# Designing a minibinder for a SpoIIAA-like protein

Our target is a SpoIIAA-like protein from Gammaproteobacteria.

Here is its sequence: MLSIKKNGKNRLDIDFSGDLNGTEMEKALDDFVARSQDIEEGRMLYRIRDFHLPSFGAMMIKLSRIPELLRTMGHYDRVALLTDTDWLQTAAELEGKLFPGLDIKAFDLDEEDEAEAWLVQGVAQPA

And here is our starting binder: HSPAEMARLRATVAMLRDVGKRFIKLNINVLKAEVKKSGDPNLKKMLKVANKLKKRVDKLEHAEATEEVRAELRDIVLNAAVIYSLIRLPV

In silico complex, binder last:
């Protein structure tokens, strides 16, 4: 299951559980790219439940689109990753060290309030 | 290079080396576990790539901070990050 939703101006929420095949991956990437186009100084909440590795076909679709995905990440300043998968938390924070101007922080699934508070720092107060 | 430029080069090399080693170790651990579960030959190929990256970064463990070392570490880190991106979900 994958959900990509705009949650107000310059905010994208992604909720994922399970796995993706190649068709689902292509649609997800198209949706992510399209919904990011009008976002500037963006904030992303990314929730991963019940993680499974994608199929090899899905991996190959993502490989072909990595330059586009890197450009699209330029719309965002912060990503909060919510997951109970330890290696994903470690990897996300390492990934954040590679990209100046993008802050990535991991939280446990039950730390949504903490993640929200961190994610909205430096933004005009949401109503 | 000025002393300030050398300090930045050393800091960048140190950061890339640390991040590269940690990414590579994490990729190898995840891929080994998945290969053990499934025996997937494509995951075995990815694991071989990750192991080659480990050899490349280990050769640079004590290397002096030069432009050439920085370029090699950037390439190692880029390839390690691509492997992570492929095994992580779509975004």
């Amino acid at each position: 299951m994958l959900s990509i939703k705009k949650n107000g101006k310059n905010r994208l929420d992604i909720d994922f559980s399970g796995d993706l095949n190649g068709t689902e991956m292509e649609k997800a990437l198209d949706d992510f790219v399209a919904r990011s186009q009008d976002i500037e100084e963006g904030r992303m909440l990314y929730r991963i439940r019940d993680f499974h590795l994608p199929s090899f076909g899905a991996m190959m679709i993502k490989l072909s689109r990595i330059p586009e995905l890197l450009r699209t990440m330029g719309h965002y300043d912060r990503v909060a990753l919510l997951t109970d998968t330890d290696w994903l938390q470690t990897a996300a924070e390492l990934e954040g060290k590679l990209f100046p101007g993008l802050d990535i922080k991991a939280f446990d699934l039950d730390e949504e309030d903490e993640a929200e508070a961190w994610l909205v720092q430096g933004v005009a107060q949401p109503a | 290079h000025s002393p300030a430029e050398m300090a930045r080069l050393r800091a960048t090399v140190a950061m890339l080396r640390d991040v590269g080693k940690r990414f590579i170790k994490l990729n190898i651990n995840v891929l080994k576990a998945e290969v053990k579960k499934s025996g997937d030959p494509n995951l075995k190929k990815m694991l071989k790539v990750a192991n080659k990256l480990k050899k490349r970064v280990d050769k640079l463990e004590h290397a002096e901070a030069t432009e050439e070392v920085r370029a090699e570490l950037r390439d190692i880190v880029l390839n390690a990050a691509v492997i992570y991106s492929l095994i992580r979900l779509p975004v």

Every complex we discuss is a computed model, and every binding outcome a prediction rather than a measurement.

## 1. Position 86

Let's begin in the binder's third helix, with tryptophan in place of Leu86. Of the two, the starting design and this variant, the better predicted binder is the starting design. Neither docks reliably, so contacts cannot tell us why.

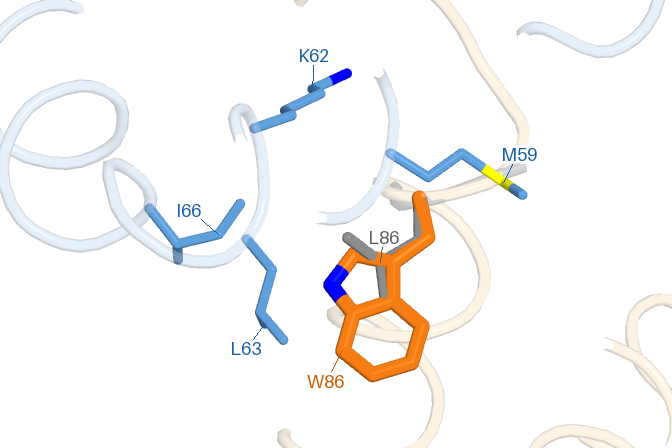
Tryptophan (orange) in place of Leu86 (gray), with target Met59, Lys62, Leu63 and Ile66 (blue). Throughout, dashed lines are the polar contacts of just the one model drawn; the description keeps to bonds found in a majority of the models.

## 2. Positions 22 and 88

Next, serine in place of Arg22, in the first helix, and glutamine in place of Arg88, in the third. My prediction is that removing these positive charges weakens binding. The binder's placement remains too uncertain for an explanation.

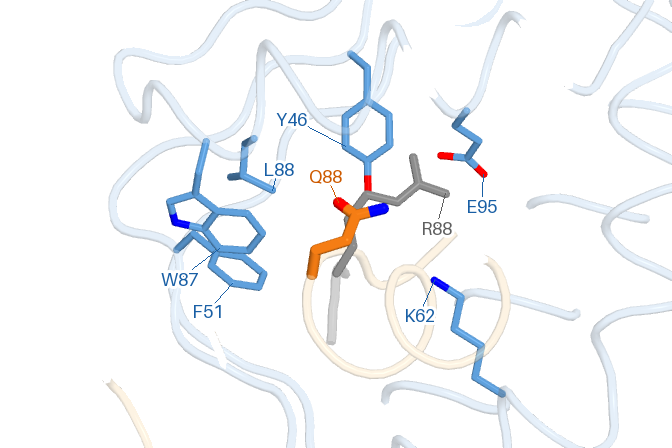
Glutamine in place of Arg88, with target Lys62, Leu88 and Glu95.

## 3. Positions 23 and 87

Now take tyrosine in place of Phe23 and lysine in place of Ile87, in those same helices. Predicted binding is weaker than in the starting design, which we keep. Again, we have no trustworthy contacts to interpret.

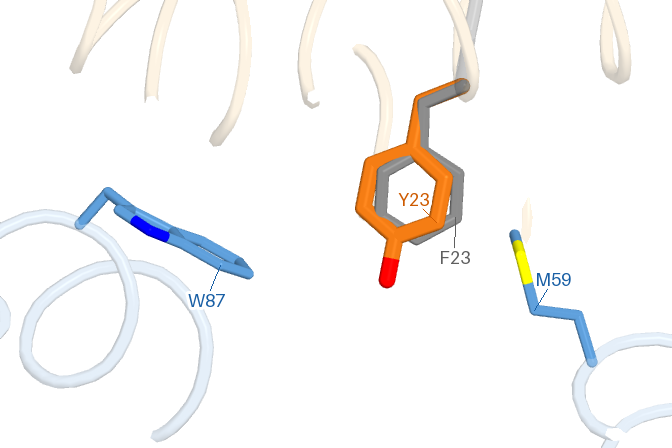
Tyrosine in place of Phe23, the old binder overlaid on the new pose, with target Met59 and Trp87.

## 4. Positions 87 and 89

Here we have leucine in place of Ile87 and, in the binder's tail, glycine in place of Leu89. The predicted outcome is a large improvement, and we carry both forward.

The binder now docks convincingly: Leu87 rests against target Leu53, and Gly89's backbone hydrogen-bonds to target Lys62. Glycine's flexibility may help the tail settle, while leucine suits a helix, but we cannot separate their contributions.

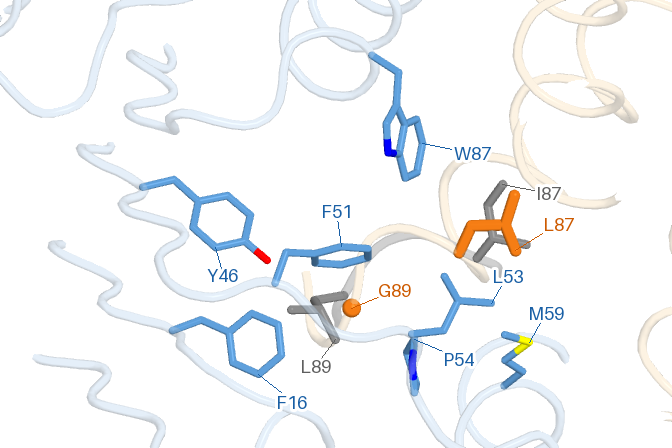
Glycine in place of Leu89 and leucine in place of Ile87, with target Tyr46, Leu53 and Met59.

## 5. Position 77

Consider alanine in place of Val77, a third-helix residue touching target Leu98. Between this variant and the best design so far, the better predicted binder is the variant, by far. We keep it.

Ala77 still touches that leucine. Binder Arg74 gains a hydrogen bond to the leucine's backbone, and binder Leu78 meets target Phe99. The smaller side chain plausibly lets the helix sit closer.

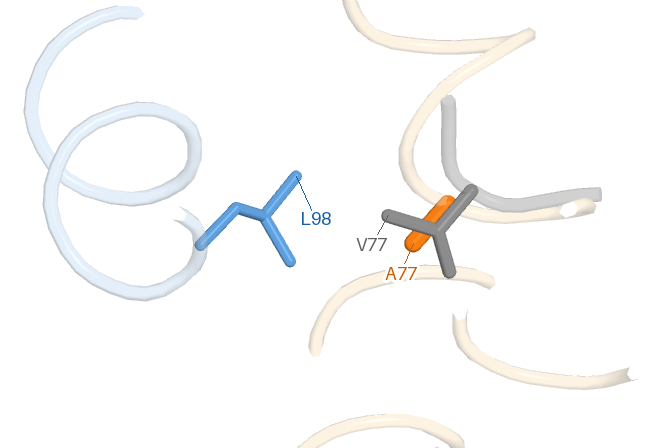
Alanine in place of Val77, with target Leu98.

## 6. Position 88

What about tyrosine in place of Arg88? The arginine touches target Ile48 and Leu88 and forms a salt bridge with Glu95, but lies near the target's positively charged Lys62. I expect this substitution to weaken binding greatly.

Tyrosine keeps the packing and adds target Phe51, but the salt bridge goes, as do hydrogen bonds from binder Tyr84 and Ser85. Extra packing apparently cannot repay those losses.

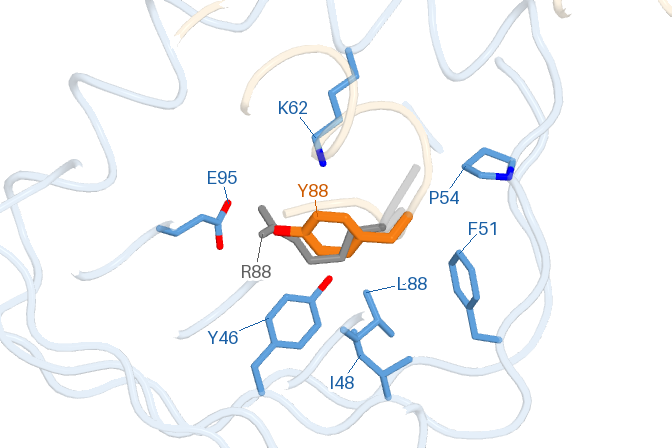
Tyrosine in place of Arg88, with target Phe51, Lys62 and Glu95.

## 7. Position 23

Back in the first helix, take leucine in place of Phe23, which touches target Ala91, Leu94, Glu95 and Leu98. Modeled binding is stronger than in the best design so far, so leucine stays.

It retains only target Ala91 and Leu94, so contacts alone don't explain the gain. Perhaps a smaller hydrophobic group fits this target helix more comfortably than a ring.

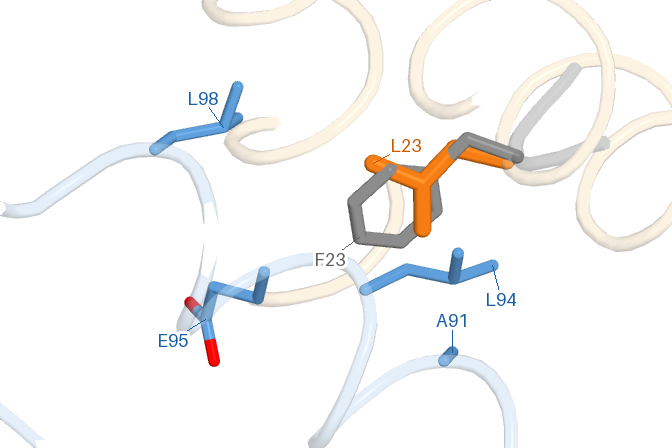
Leucine in place of Phe23, with target Ala91, Leu94, Glu95 and Leu98.

## 8. Positions 30 and 77

Now tyrosine in place of Val30, which touches target Trp87 from the first helix, and tryptophan in place of Ala77, against target Leu98. The predicted outcome for engagement is a large loss.

Tyrosine adds target Phe51 and Leu53, and tryptophan adds Phe99, yet binder Val19, Glu34 and Leu78 lose contacts. Either ring, or both, may wedge the surfaces apart.

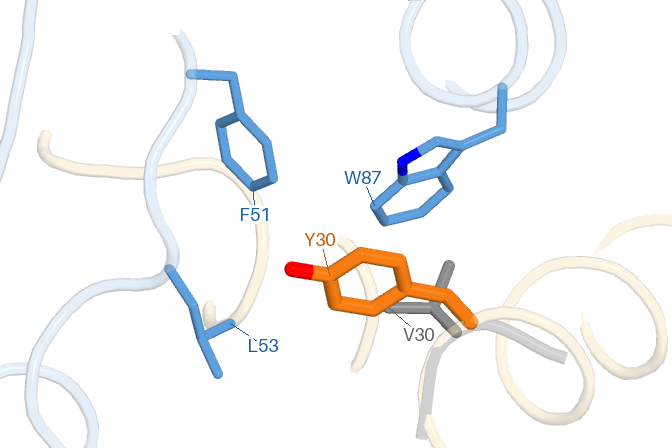
Tyrosine in place of Val30, with target Phe51, Leu53 and Trp87.

## 9. Position 86

Try valine in place of Leu86, which lies against target Met59, Lys62 and Leu63. Of the variant and the best design so far, neither is predicted to bind clearly better, so leucine stays. Valine reaches the same residues, suggesting a shorter hydrophobic side chain suffices.

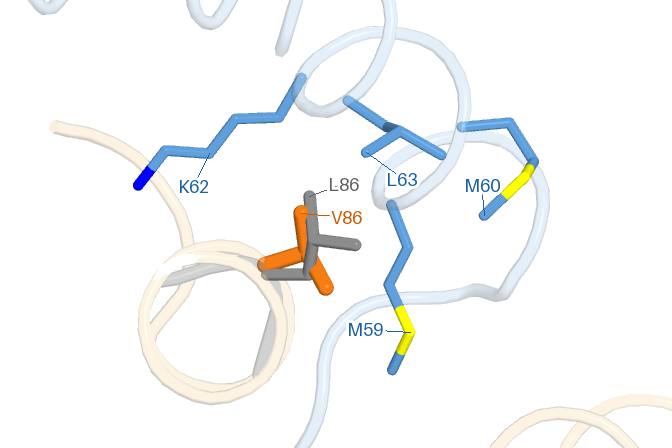
Valine in place of Leu86, with target Met59, Lys62 and Leu63.

## 10. Position 88

Next, valine in place of Arg88, the partner of target Ile48, Leu88 and Glu95. My prediction is that this sharply weakens binding. Valine touches only target Leu88, and probably lacks both the reach and the charge this site favors.

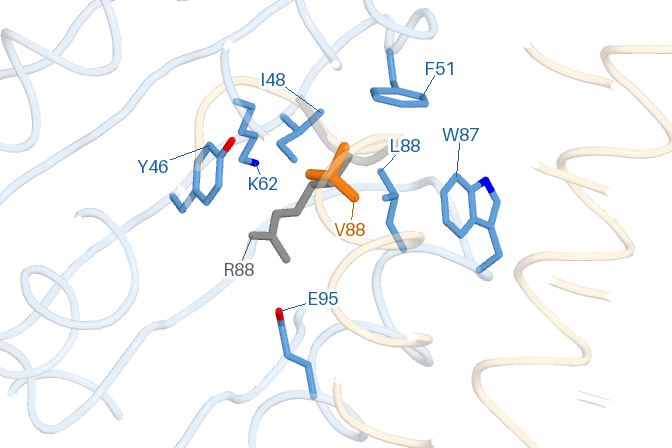
Valine in place of Arg88, with target Ile48, Leu88 and Glu95.

## 11. Position 88

And isoleucine in place of Arg88, among those same neighbors? Computed binding is much weaker than in the best design so far. Isoleucine touches target Trp87 and Leu88, while binder Leu43 loses target Leu53. Every replacement we have seen here removes the charge, which points toward the salt bridge.

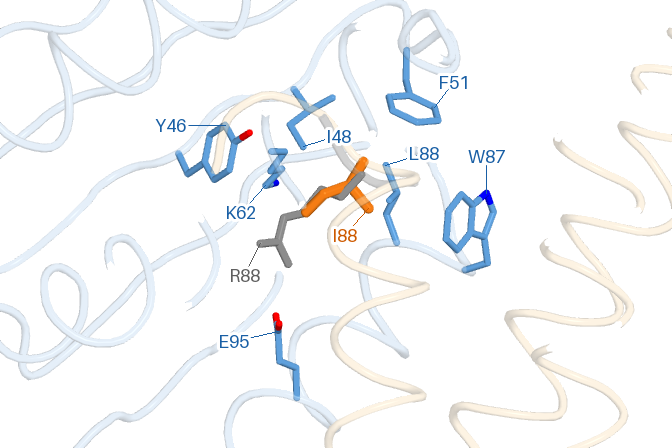
Isoleucine in place of Arg88, with target Trp87, Leu88 and Glu95.

## 12. Position 84

Consider phenylalanine in place of Tyr84. This third-helix tyrosine touches target Trp87, Leu88, Ala91, Ala92 and Glu95, hydrogen-bonding to the backbones of Leu88 and Ala92. The predicted outcome is essentially no change, so tyrosine stays.

The ring keeps its neighbors, although the hydrogen bonds vanish and binder Leu87 loses target Trp87. The hydroxyl seems dispensable, perhaps because its bonds only repay the cost of leaving water.

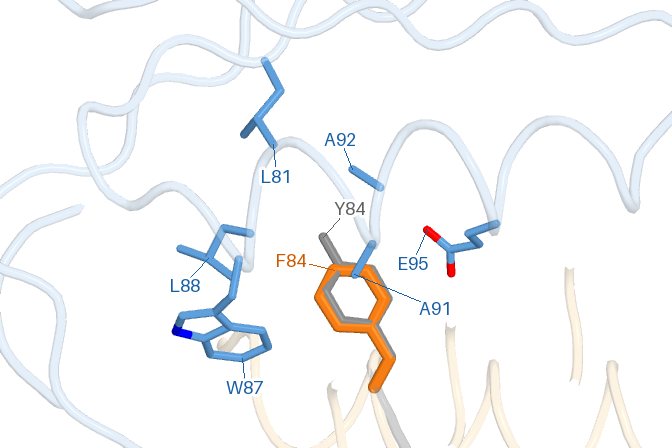
Phenylalanine in place of Tyr84, with target Trp87, Leu88 and Ala92.

## 13. Positions 43 and 84

Now pair phenylalanine in place of Tyr84 with isoleucine in place of Leu43, a second-helix residue touching target Leu53. Neither this variant nor the best design so far has a clear predicted edge, and we adopt neither substitution.

Phenylalanine behaves as before. Isoleucine only grazes target Phe56 and Met59, while binder Val30 picks up target Leu53, possibly compensating.

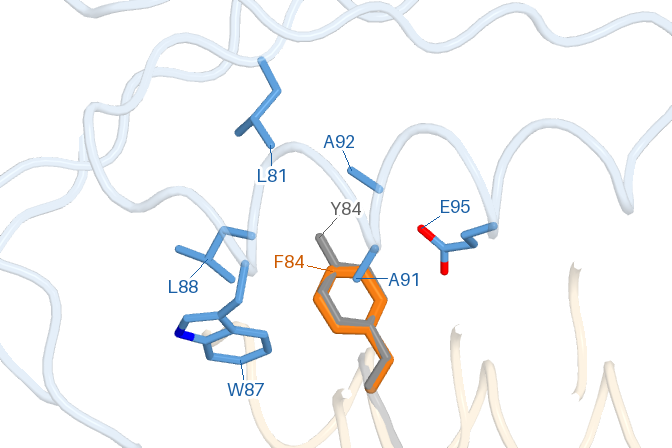
Phenylalanine in place of Tyr84, with target Trp87, Ala91 and Glu95.

## 14. Positions 26 and 85

Here are isoleucine in place of Leu26, in the first helix, and alanine in place of Ser85, in the third. The leucine touches target Thr90 and Ala91; the serine hydrogen-bonds to target Lys62 through side chain and backbone. I expect binding to stay about the same, so the originals remain.

Isoleucine adds target Trp87, and alanine retains the backbone bond. Both effects may be small, or they may cancel.

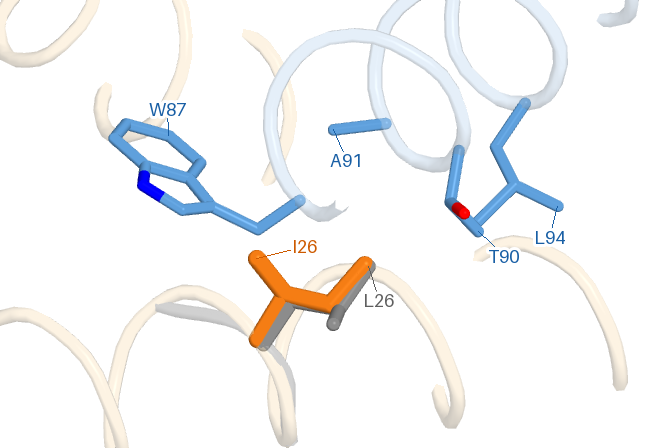
Isoleucine in place of Leu26, with target Trp87, Thr90 and Ala91.

## 15. Position 86

Take phenylalanine in place of Leu86, against target Met59, Lys62 and Leu63. Predicted binding is weaker than in the best design so far.

The ring adds target Ile66, but binder Leu43 and Met46 lose target Leu53 and Phe56, respectively. Its bulk may displace the second helix, and a size limit would also fit tryptophan's earlier result here.

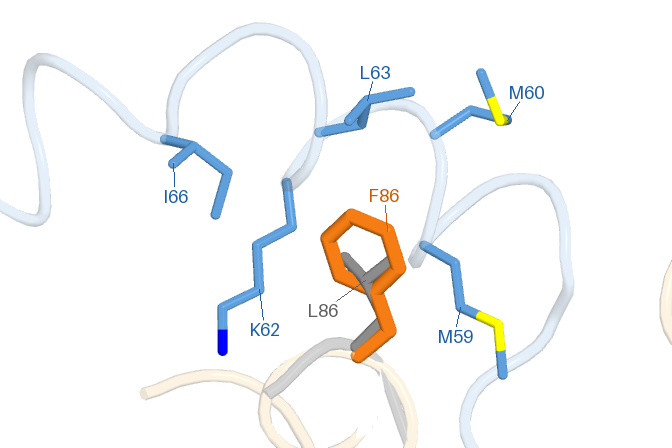
Phenylalanine in place of Leu86, with target Met59, Leu63 and Ile66.

## 16. Position 84

What about alanine in place of Tyr84, whose ring lies along the target helix from Trp87 to Glu95? The predicted outcome is no appreciable change, and we retain tyrosine. Alanine merely brushes target Trp87, Ala91 and Glu95. The contacts don't explain this tolerance.

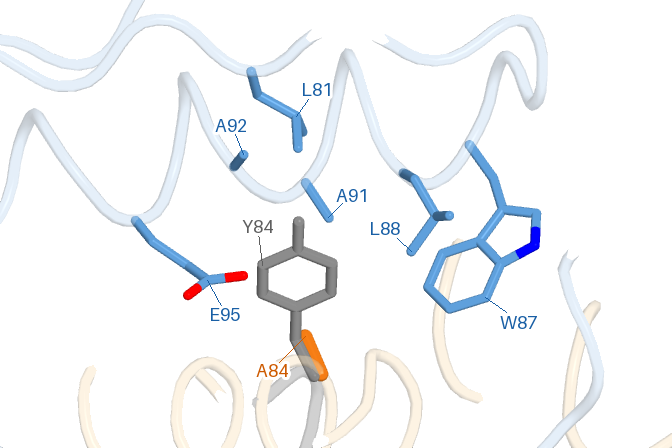
Alanine in place of Tyr84, with target Trp87, Ala91 and Glu95.

## 17. Positions 82 and 84

Now combine alanine in place of Tyr84 with threonine in place of Val82, which touches target Ile66 from the same helix. Between this variant and the best design so far, the prediction favors neither, so we change nothing.

Threonine only skims target Leu63 and Ile66, and alanine again makes little contact. Neither original side chain appears essential.

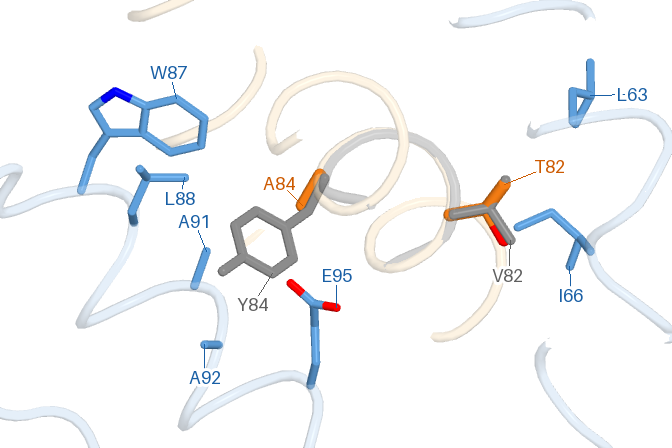
Alanine in place of Tyr84 and threonine in place of Val82, with target Leu63, Ile66 and Trp87.

## What this target wants

Our best design carries Leu23, Ala77, Leu87 and Gly89. It has a confidently modeled interface and is predicted to bind far better than the start.

Here is its sequence: HSPAEMARLRATVAMLRDVGKRLIKLNINVLKAEVKKSGDPNLKKMLKVANKLKKRVDKLEHAEATEEVRAELRDIALNAAVIYSLLRGPV

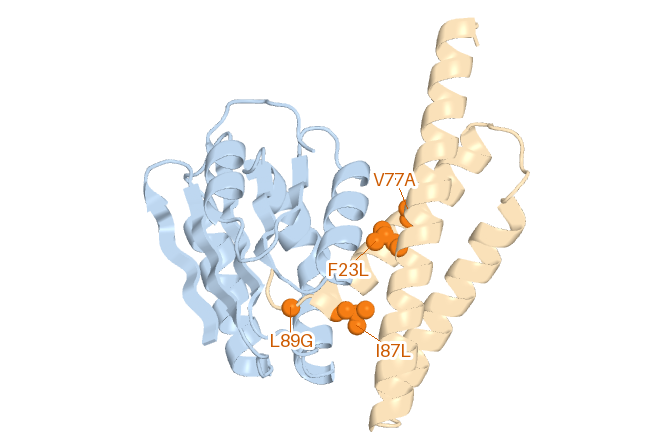
The final complex, target pale blue and binder pale orange, with side chains that differ from the start as orange spheres.

The predictions favor a mostly hydrophobic binder face with modestly sized side chains: leucine at 23 against target Ala91 and Leu94, alanine at 77 against target Leu98, and leucine or valine at 86 against target Met59 and Leu63. They also favor binder Leu87 and Gly89 together, with the tail's backbone bonding to target Lys62. Beyond them, binder Pro90 and Val91 reach hydrophobic residues on the target's strands, though no variant tests them.

At binder position 88, they strongly favor arginine, long and positive, paired with target Glu95. Position 84, for all its contacts, accepts even alanine.

What they disfavor is an uncharged residue at 88, an aromatic ring at 86, and bulky rings at 30 and 77 together. Extra contact at one position can come at the expense of the fit elsewhere.